Mutations in a minibinder designed against a PaaI family thioesterase

Target, a PaaI family thioesterase: MADDKVTLVRQFIEGMPHSRALDLRVEYLEDGVSEISMPYDPKLVGDPATGVIHGGAVSALMDTSGGAAVMSHPTDSLGTATLDLRIDYMRPATPGQRITARAECYHVTRSIAFVRAVATDEDRDRPVATATGAFTLERPKKSEDQA

Starting binder: SDEEIAERAKRVAERQGAPTPRVYATAMKAAKKEGYSRRDSLRLALNMMRMMVFDEEIEHLLELVQ

This is the structural model for those sequences.
């Protein structure tokens, strides 16, 4: 059963130009948690000798997943943008494997949402990258403080 | 004026082509179900469109509904 807001976020993520370029797929999106994956694409290779995907693609995947998690959070939000995202790259993703980023919006204030994320390939026990960060949280003006 | 802003936002979405008009319509529908004011509904829709396409009218409209 889909919330109209969750439906909006899914349509938005799947419709963005860079989502088409990376062929992103929304695997899960509910209550401040997102899972978004991308397939291995030879055009994204950063090191031709090894076939390893460029770290920038992993970064884009994690940032998109973080924003999706924020927008799916139960707290009303009219929009979000990345303030910062610190990414620790731990190992290269195995060439040929799909990469999944799972992000969780774990805390919200009036104007900031805090996110953590993990990117994995098919070896879900060994992260490719982990991230923490903050996103802006634009709330409805009139009723959020005074009601 | 909010009605004029809504008409302009819809025209911007339509001139961008798919998938932007669908995202606009879904955003306005979702905002209505959540009980948002028309102005906040427009802010949601325009913020989503801004992340999808570059169009100066979107920025102008966001300034008007702030």
């Amino acid at each position: 059963m889909a919330d109209d807001k969750v439906t909006l976020v899914r349509q938005f993520i799947e419709g963005m130009p860079h989502s088409r370029a990376l062929d992103l797929r929304v695997e899960y999106l509910e209550d401040g948690v997102s899972e978004i994956s991308m397939p291995y694409d030879p055009k994204l290779v950063g090191d031709p000798a090894t076939g390893v995907i460029h770290g920038g693609a992993v970064s884009a995947l994690m940032d998109t997943s973080g924003g999706a998690a924020v927008m799916s959070h139960p707290t009303d939000s009219l929009g979000t943008a990345t303030l910062d995202l610190r990414i620790d790259y731990m190992r290269p993703a195995t060439p040929g494997q799909r990469i999944t980023a799972r992000a969780e919006c774990y805390h919200v204030t009036r104007s900031i949402a805090f996110v953590r994320a993990v990117a994995t390939d098919e070896d879900r026990d060994r992260p490719v990258a982990t991230a923490t960060g903050a996103f802006t949280l634009e709330r409805p003006k009139k009723s959020e403080d005074q009601a | 004026s909010d009605e004029e802003i809504a008409e302009r936002a819809k025209r911007v979405a339509e001139r961008q082509g798919a998938p932007t008009p669908r995202v606009y319509a879904t955003a306005m529908k979702a905002a209505k179900k959540e009980g948002y004011s028309r102005r906040d509904s427009l802010r949601l829709a325009l913020n989503m469109m801004r992340m999808m396409v570059f169009d100066e009218e979107i920025e102008h409209l966001l300034e008007l509904v702030q």

All structures and binding effects described here are inferred by computation, not measured.

1. What does Asp40Glu, in the binder's third helix, do? Prediction: Predicted affinity decreases. The mutation keeps the negative charge and lengthens the side chain by one carbon. Neither design can be placed reliably on the target, so contacts offer no explanation. The starting design remains the baseline.

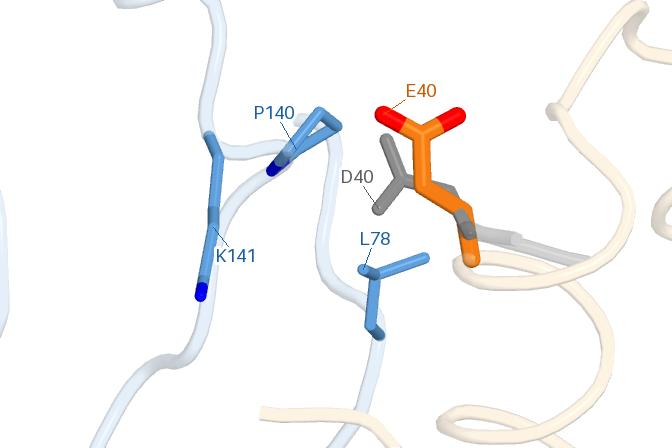
Asp40Glu, with the old side chain in gray, the new one in orange, and target residues Leu78, Pro140 and Lys141 in blue. Here and below, any dashes link polar atoms that lie close in one sampled model; the text counts only contacts that most of the models share.

2. How does the binder fare with Thr20Val in its second helix? Prediction: Predicted affinity is far higher, and this becomes the baseline. The binder now adopts a well-defined position on the target, although Val20 makes no consistent contact with it. Replacing a hydroxyl with a methyl group may help indirectly, by stabilizing the binder's own fold.

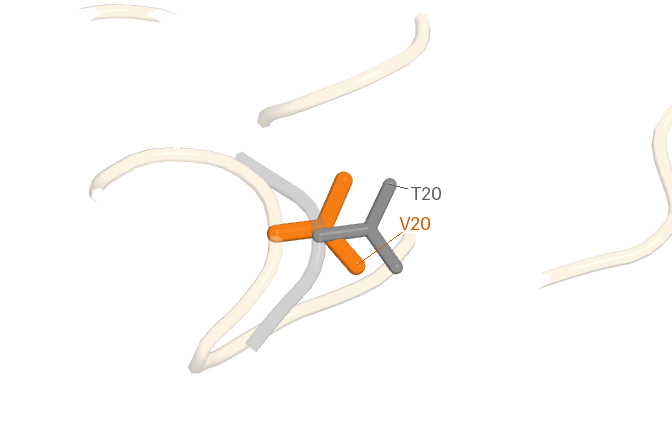
Thr20Val, with no target residue near enough to show.

3. What follows from Tyr36Ile, in the loop between the binder's second and third helices? Prediction: Predicted affinity decreases sharply, so tyrosine stays. Its ring lies against target Asp76, Leu78 and Pro140, and it forms a hydrogen bond to Asp76. Isoleucine retains only the Leu78 contact, probably because it lacks both the reach and the polar tip needed to span these target residues.

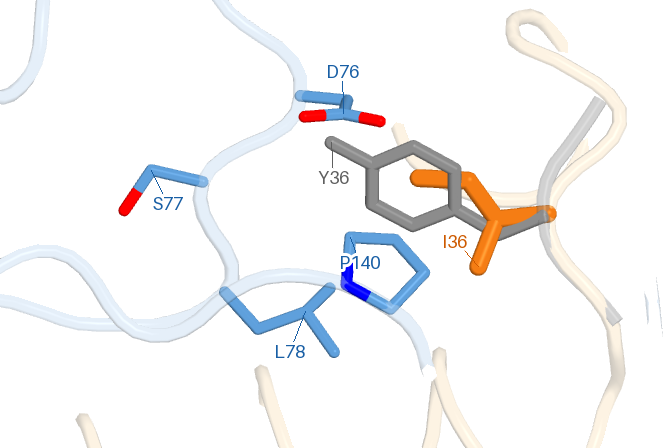
Tyr36Ile beside target Asp76, Ser77, Leu78 and Pro140.

4. What is the effect of Thr26Gln in the binder's second helix? Prediction: Predicted affinity is much lower, and the baseline stands. Threonine rests against target Thr7 and Leu8 while hydrogen bonding to Gln11. Glutamine keeps Leu8 but bonds to the backbone of target Asp4 instead, and binder Val23 also loses touch with Gln11. Despite new contacts elsewhere, the longer side chain seems to spoil the fit between the helices.

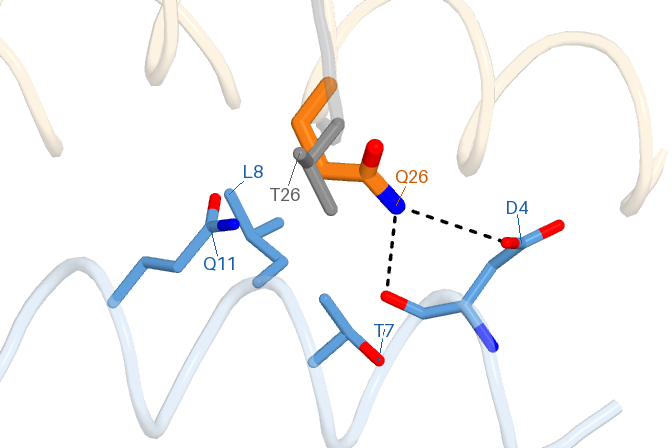
Thr26Gln with target Asp4, Thr7, Leu8 and Gln11.

5. What happens with Pro21Ala, also in the binder's second helix? Prediction: Predicted affinity increases, and the mutation joins Thr20Val in the baseline. Neither residue contacts the target consistently, but nearby binder Val23 now reaches target Phe12. Alanine frees the backbone from proline's ring, which may let the helix settle more closely against the target.

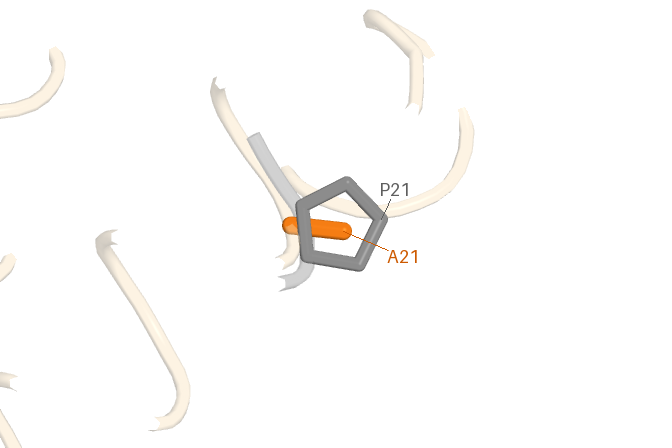
Pro21Ala, with no target residue within drawing range.

6. How does Leu44Ile affect the binder's third helix and its fit? Prediction: Predicted affinity decreases greatly, and leucine is retained. Both isomers touch target Leu78, but with isoleucine, binder Tyr36 and Asp40 lose contact with that residue and binder Asn47 loses its hydrogen bond to the Leu78 backbone. Moving the branch closer to the main chain appears to disturb the whole cluster.

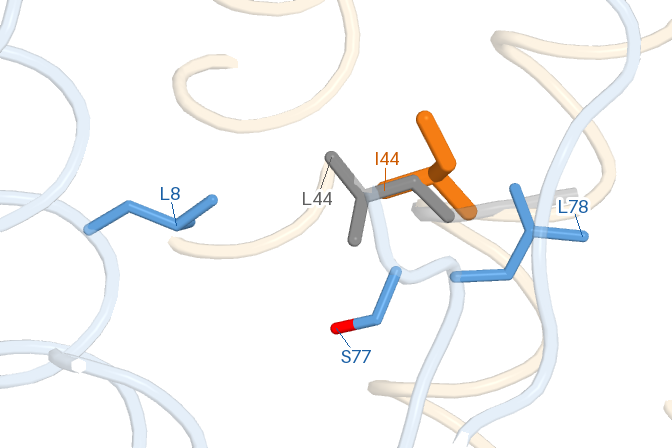
Leu44Ile near target Leu8, Ser77 and Leu78.

7. What comes of Met52Leu, further along the binder's third helix? Prediction: Predicted affinity is lower, so methionine stays. Leucine preserves the contacts with target Phe12 and Gly15 and adds Met16. However, binder Val23 loses target Phe12, and binder Tyr36 trades target Asp76 for backbone hydrogen bonds to Leu78 and Glu138. Flexible methionine may fit this hydrophobic patch with less disturbance to the rest of the interface.

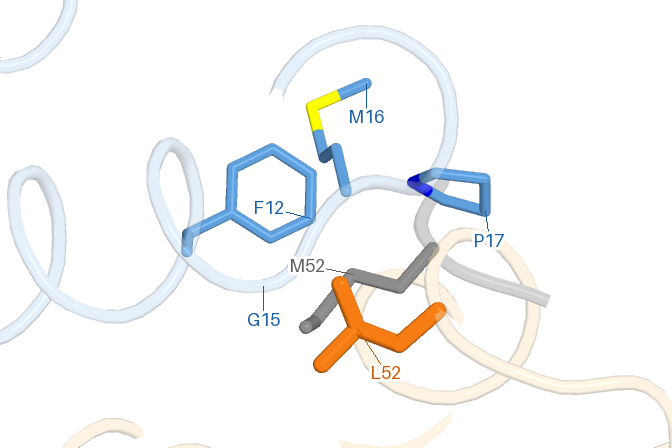
Met52Leu with target Phe12, Gly15, Met16 and Pro17.

8. What if the binder's third helix carries Arg43Trp? Prediction: Predicted affinity decreases, and the mutation is dropped. Arginine forms a salt bridge with target Glu138, hydrogen bonds to the backbone of Arg139, and lies against Leu78 and Lys141. Tryptophan covers target Glu138, Arg139 and Pro140 but makes neither polar interaction. Aromatic packing apparently cannot replace the charge pairing here.

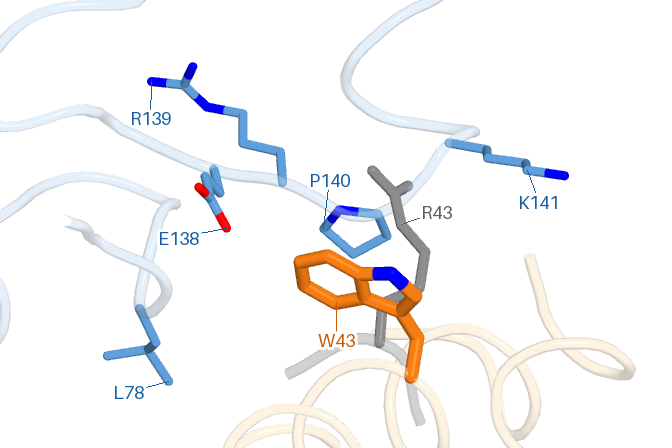
Arg43Trp among target Leu78, Glu138, Arg139, Pro140 and Lys141.

9. What does Arg22Ser do in the binder's second helix? Prediction: Predicted affinity is essentially unchanged, and the baseline keeps arginine. Both residues only graze target Gln11, which may be why the loss of length and charge matters so little.

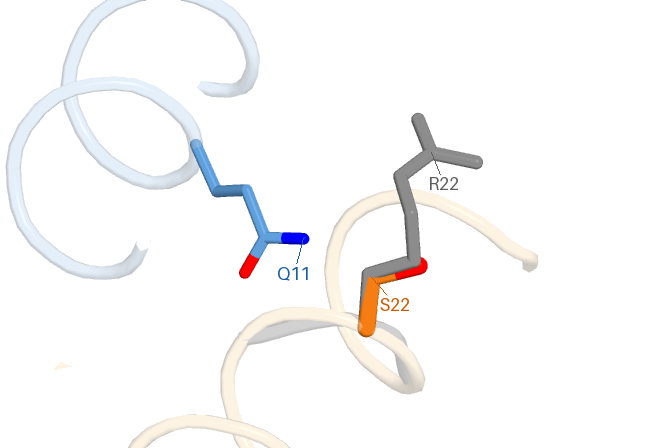
Arg22Ser near target Gln11.

10. How does Lys33Met, late in the binder's second helix, turn out? Prediction: Predicted affinity stays about the same, and lysine is retained. Its salt bridge with target Asp4 gives way to a glancing contact from methionine. That charge pair seems to contribute little overall, as is common when water competes for the charges.

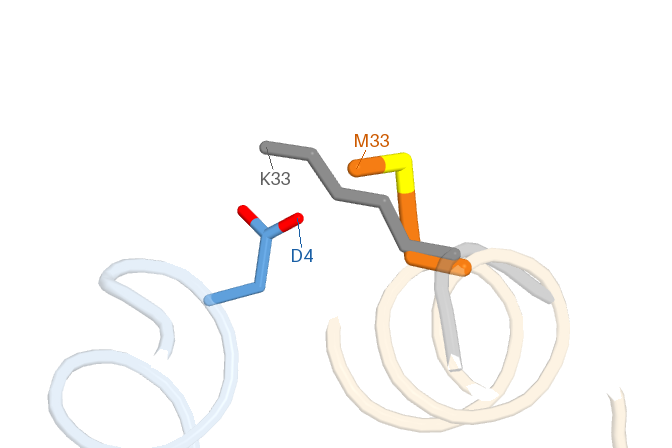
Lys33Met beside target Asp4.

11. What is the result of Val23Phe in the binder's second helix? Prediction: Predicted affinity is lower, so the baseline holds. Valine sits against target Gln11 and Phe12, and phenylalanine also reaches Leu8. Meanwhile, binder Ala27 loses target Leu8, and binder Tyr36 loses target Asp76. The bulky ring may gain its contact by displacing others.

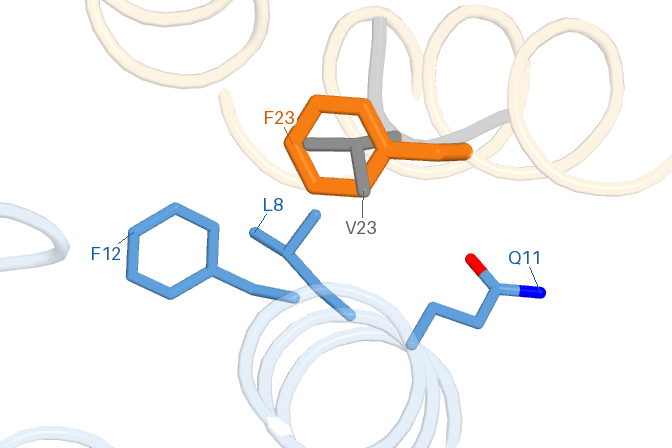
Val23Phe with target Leu8, Gln11 and Phe12.

12. What about Ala30Val in the same binder helix? Prediction: Predicted affinity is higher, and the mutation enters the baseline. Alanine touches only target Asp4, whereas valine also reaches Leu8. Its two extra methyl groups plausibly fill a space beside that hydrophobic side chain without crowding the neighbors.

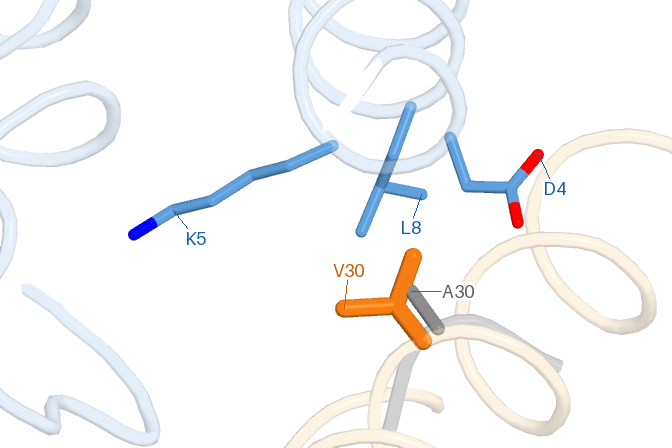
Ala30Val near target Asp4, Lys5 and Leu8.

13. How does the binder respond to Asn47Lys in its third helix? Prediction: Predicted affinity decreases, and asparagine stays. Its amide hydrogen bonds to target Glu138 and to the backbone of Leu78. Lysine makes a salt bridge with Glu138 but gives up the backbone bond, and binder Tyr36 loses its hydrogen bond to target Asp76. A short amide linking two target strands seems to suit this site better than a long, charged chain.

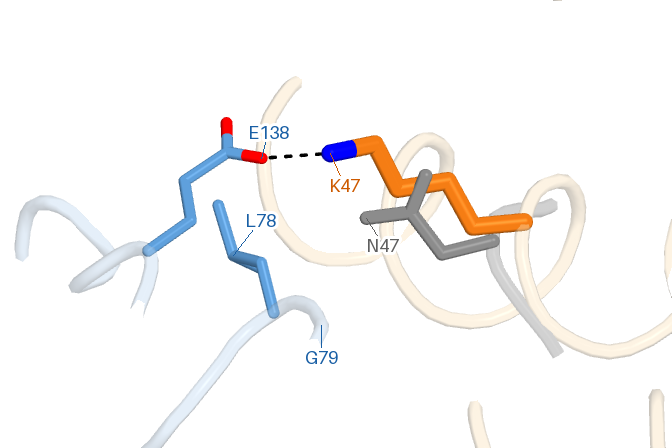
Asn47Lys with target Leu78, Gly79 and Glu138.

14. What does Met51Arg bring to the binder's third helix? Prediction: Predicted affinity is lower, leaving the baseline as it is. Arginine keeps methionine's contact with target Phe12 and adds Met16, while the hydrogen bond from binder Tyr36 to target Asp76 disappears. Placing a charge against nonpolar side chains probably costs more than the added contact returns.

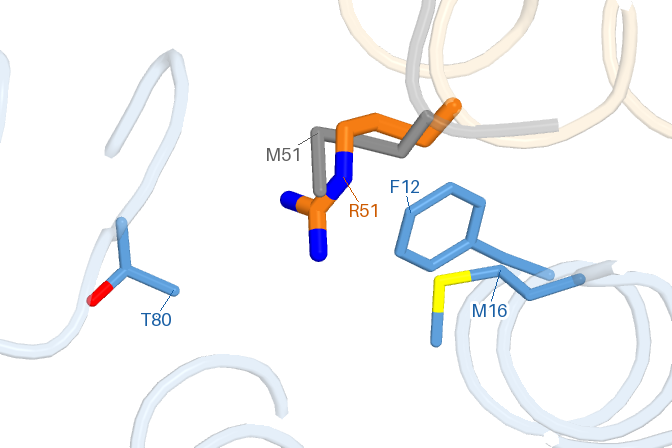
Met51Arg beside target Phe12, Met16 and Thr80.

15. What happens with Asn47His in the binder's third helix? Prediction: Predicted affinity decreases steeply, and the mutation is discarded. Histidine loses asparagine's hydrogen bonds to target Leu78 and Glu138 and finds no lasting contact of its own. Binder Asp40 also parts from target Leu78. The rigid ring may be unable to line up with either partner, whereas lysine still reaches one.

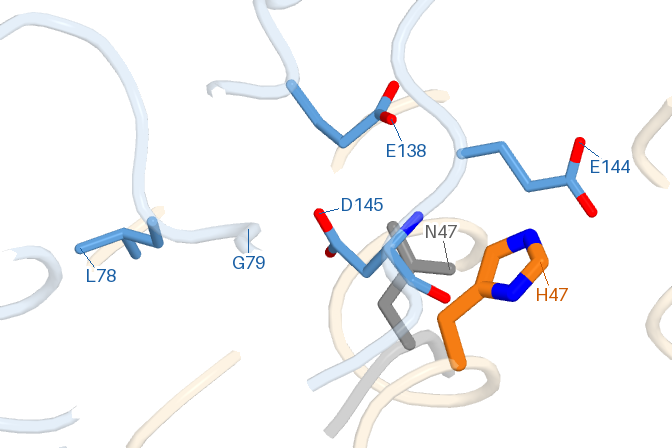
Asn47His with target Leu78, Gly79, Glu138, Glu144 and Asp145.

16. How does Val23Thr fare in the binder's second helix? Prediction: Predicted affinity is far lower, so valine remains. Close packing against target Gln11 and Phe12 fades to marginal contact with these residues and Leu8. Since the two side chains have nearly the same shape, the likely cause is a polar hydroxyl where the target's aromatic ring favors a methyl group.

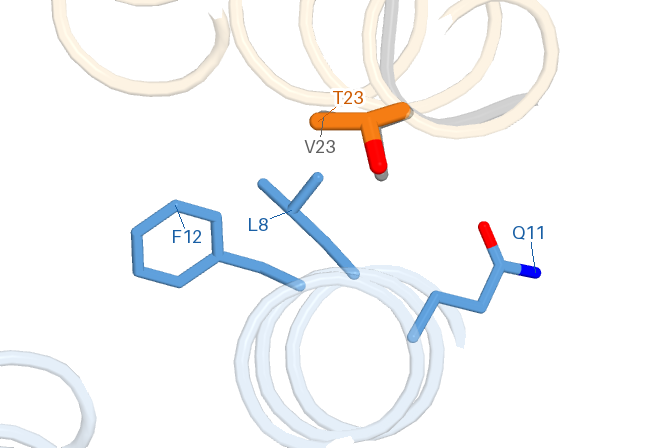
Val23Thr near target Leu8, Gln11 and Phe12.

17. What is the effect of Asp40Phe in the binder's third helix? Prediction: Predicted affinity decreases, and aspartate is kept. It touches target Leu78 and Pro140 and hydrogen bonds to the backbone of Lys141. Phenylalanine lies against target Glu138, Arg139, Pro140 and Asp145 without that bond, and binder Asn47 loses both of its hydrogen bonds to the target. Together with the glutamate trial, this suggests a preference for a short side chain.

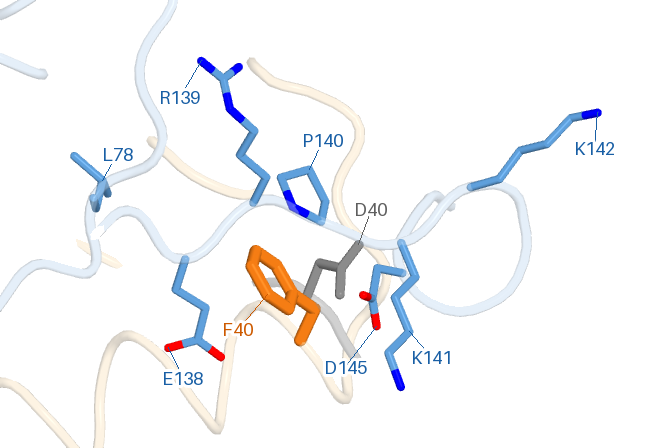
Asp40Phe among target residues including Leu78, Glu138, Arg139, Pro140, Lys141 and Asp145.

18. What follows from Glu34Arg, near the end of the binder's second helix? Prediction: Predicted affinity is lower, and the baseline keeps glutamate. Its negative charge sits close to that of target Asp76. Arginine turns this into a salt bridge but approaches the positively charged target Lys5, and the new repulsion may outweigh the gain.

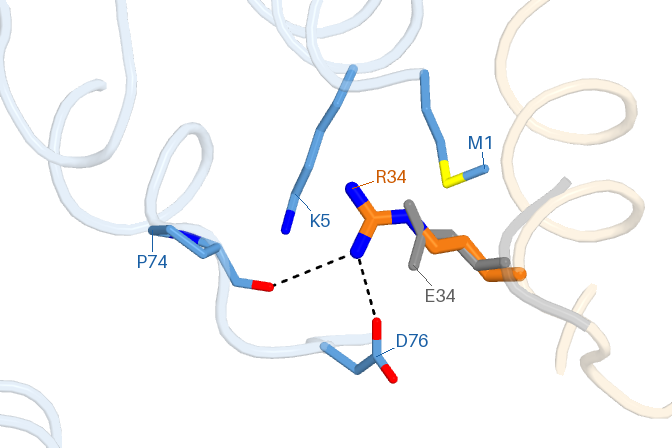
Glu34Arg with target Met1, Lys5, Pro74 and Asp76.

The best design overall carries Thr20Val+Pro21Ala+Ala30Val. Its predicted affinity is far higher than that of the start, and its interface is modelled with confidence.

Final binder: SDEEIAERAKRVAERQGAPVARVYATAMKVAKKEGYSRRDSLRLALNMMRMMVFDEEIEHLLELVQ

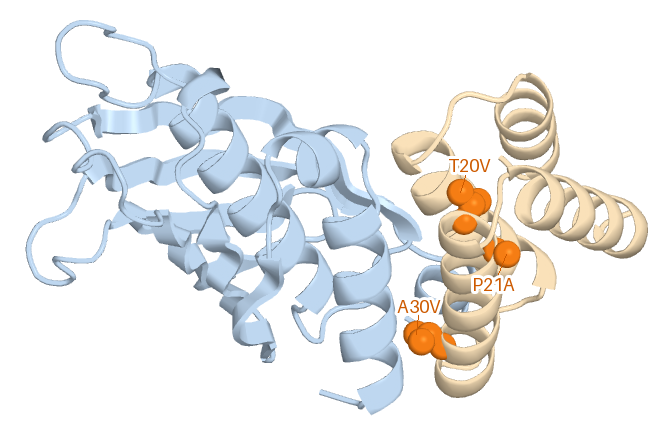
The whole final complex, with the target in pale blue, the binder in pale orange, and the Thr20Val+Pro21Ala+Ala30Val side chains as orange spheres.

What does this target want from a binder? Along the target helix bearing Leu8, Gln11 and Phe12, the predictions favor compact, mostly nonpolar side chains: binder Val23, Ala27 and Val30, with Thr26 supplying a hydrogen bond. Binder Met48, Met51 and Met52 add flexible hydrophobic cover for target Phe12.

Around target Asp76, Leu78 and Glu138 to Lys141, the predictions favor precise shape and polar pairing. On the binder, that means a hydrogen-bonding aromatic ring at Tyr36, a short acid at Asp40, a positive charge at Arg43, leucine's branching at Leu44 and a short amide at Asn47. Away from direct contact, they favor binder Val20 and Ala21, perhaps for the shape of the helix, while binder positions 22 and 33 tolerate the substitutions tried.

The predictions argue against bulky rings at binder positions 23, 40, 43 and 47, a hydroxyl at 23, a longer side chain at 26, isoleucine at 36 or 44, leucine at 52, and arginine at 34 or 51. They favor an added contact mainly when the existing packing and hydrogen bonds survive it.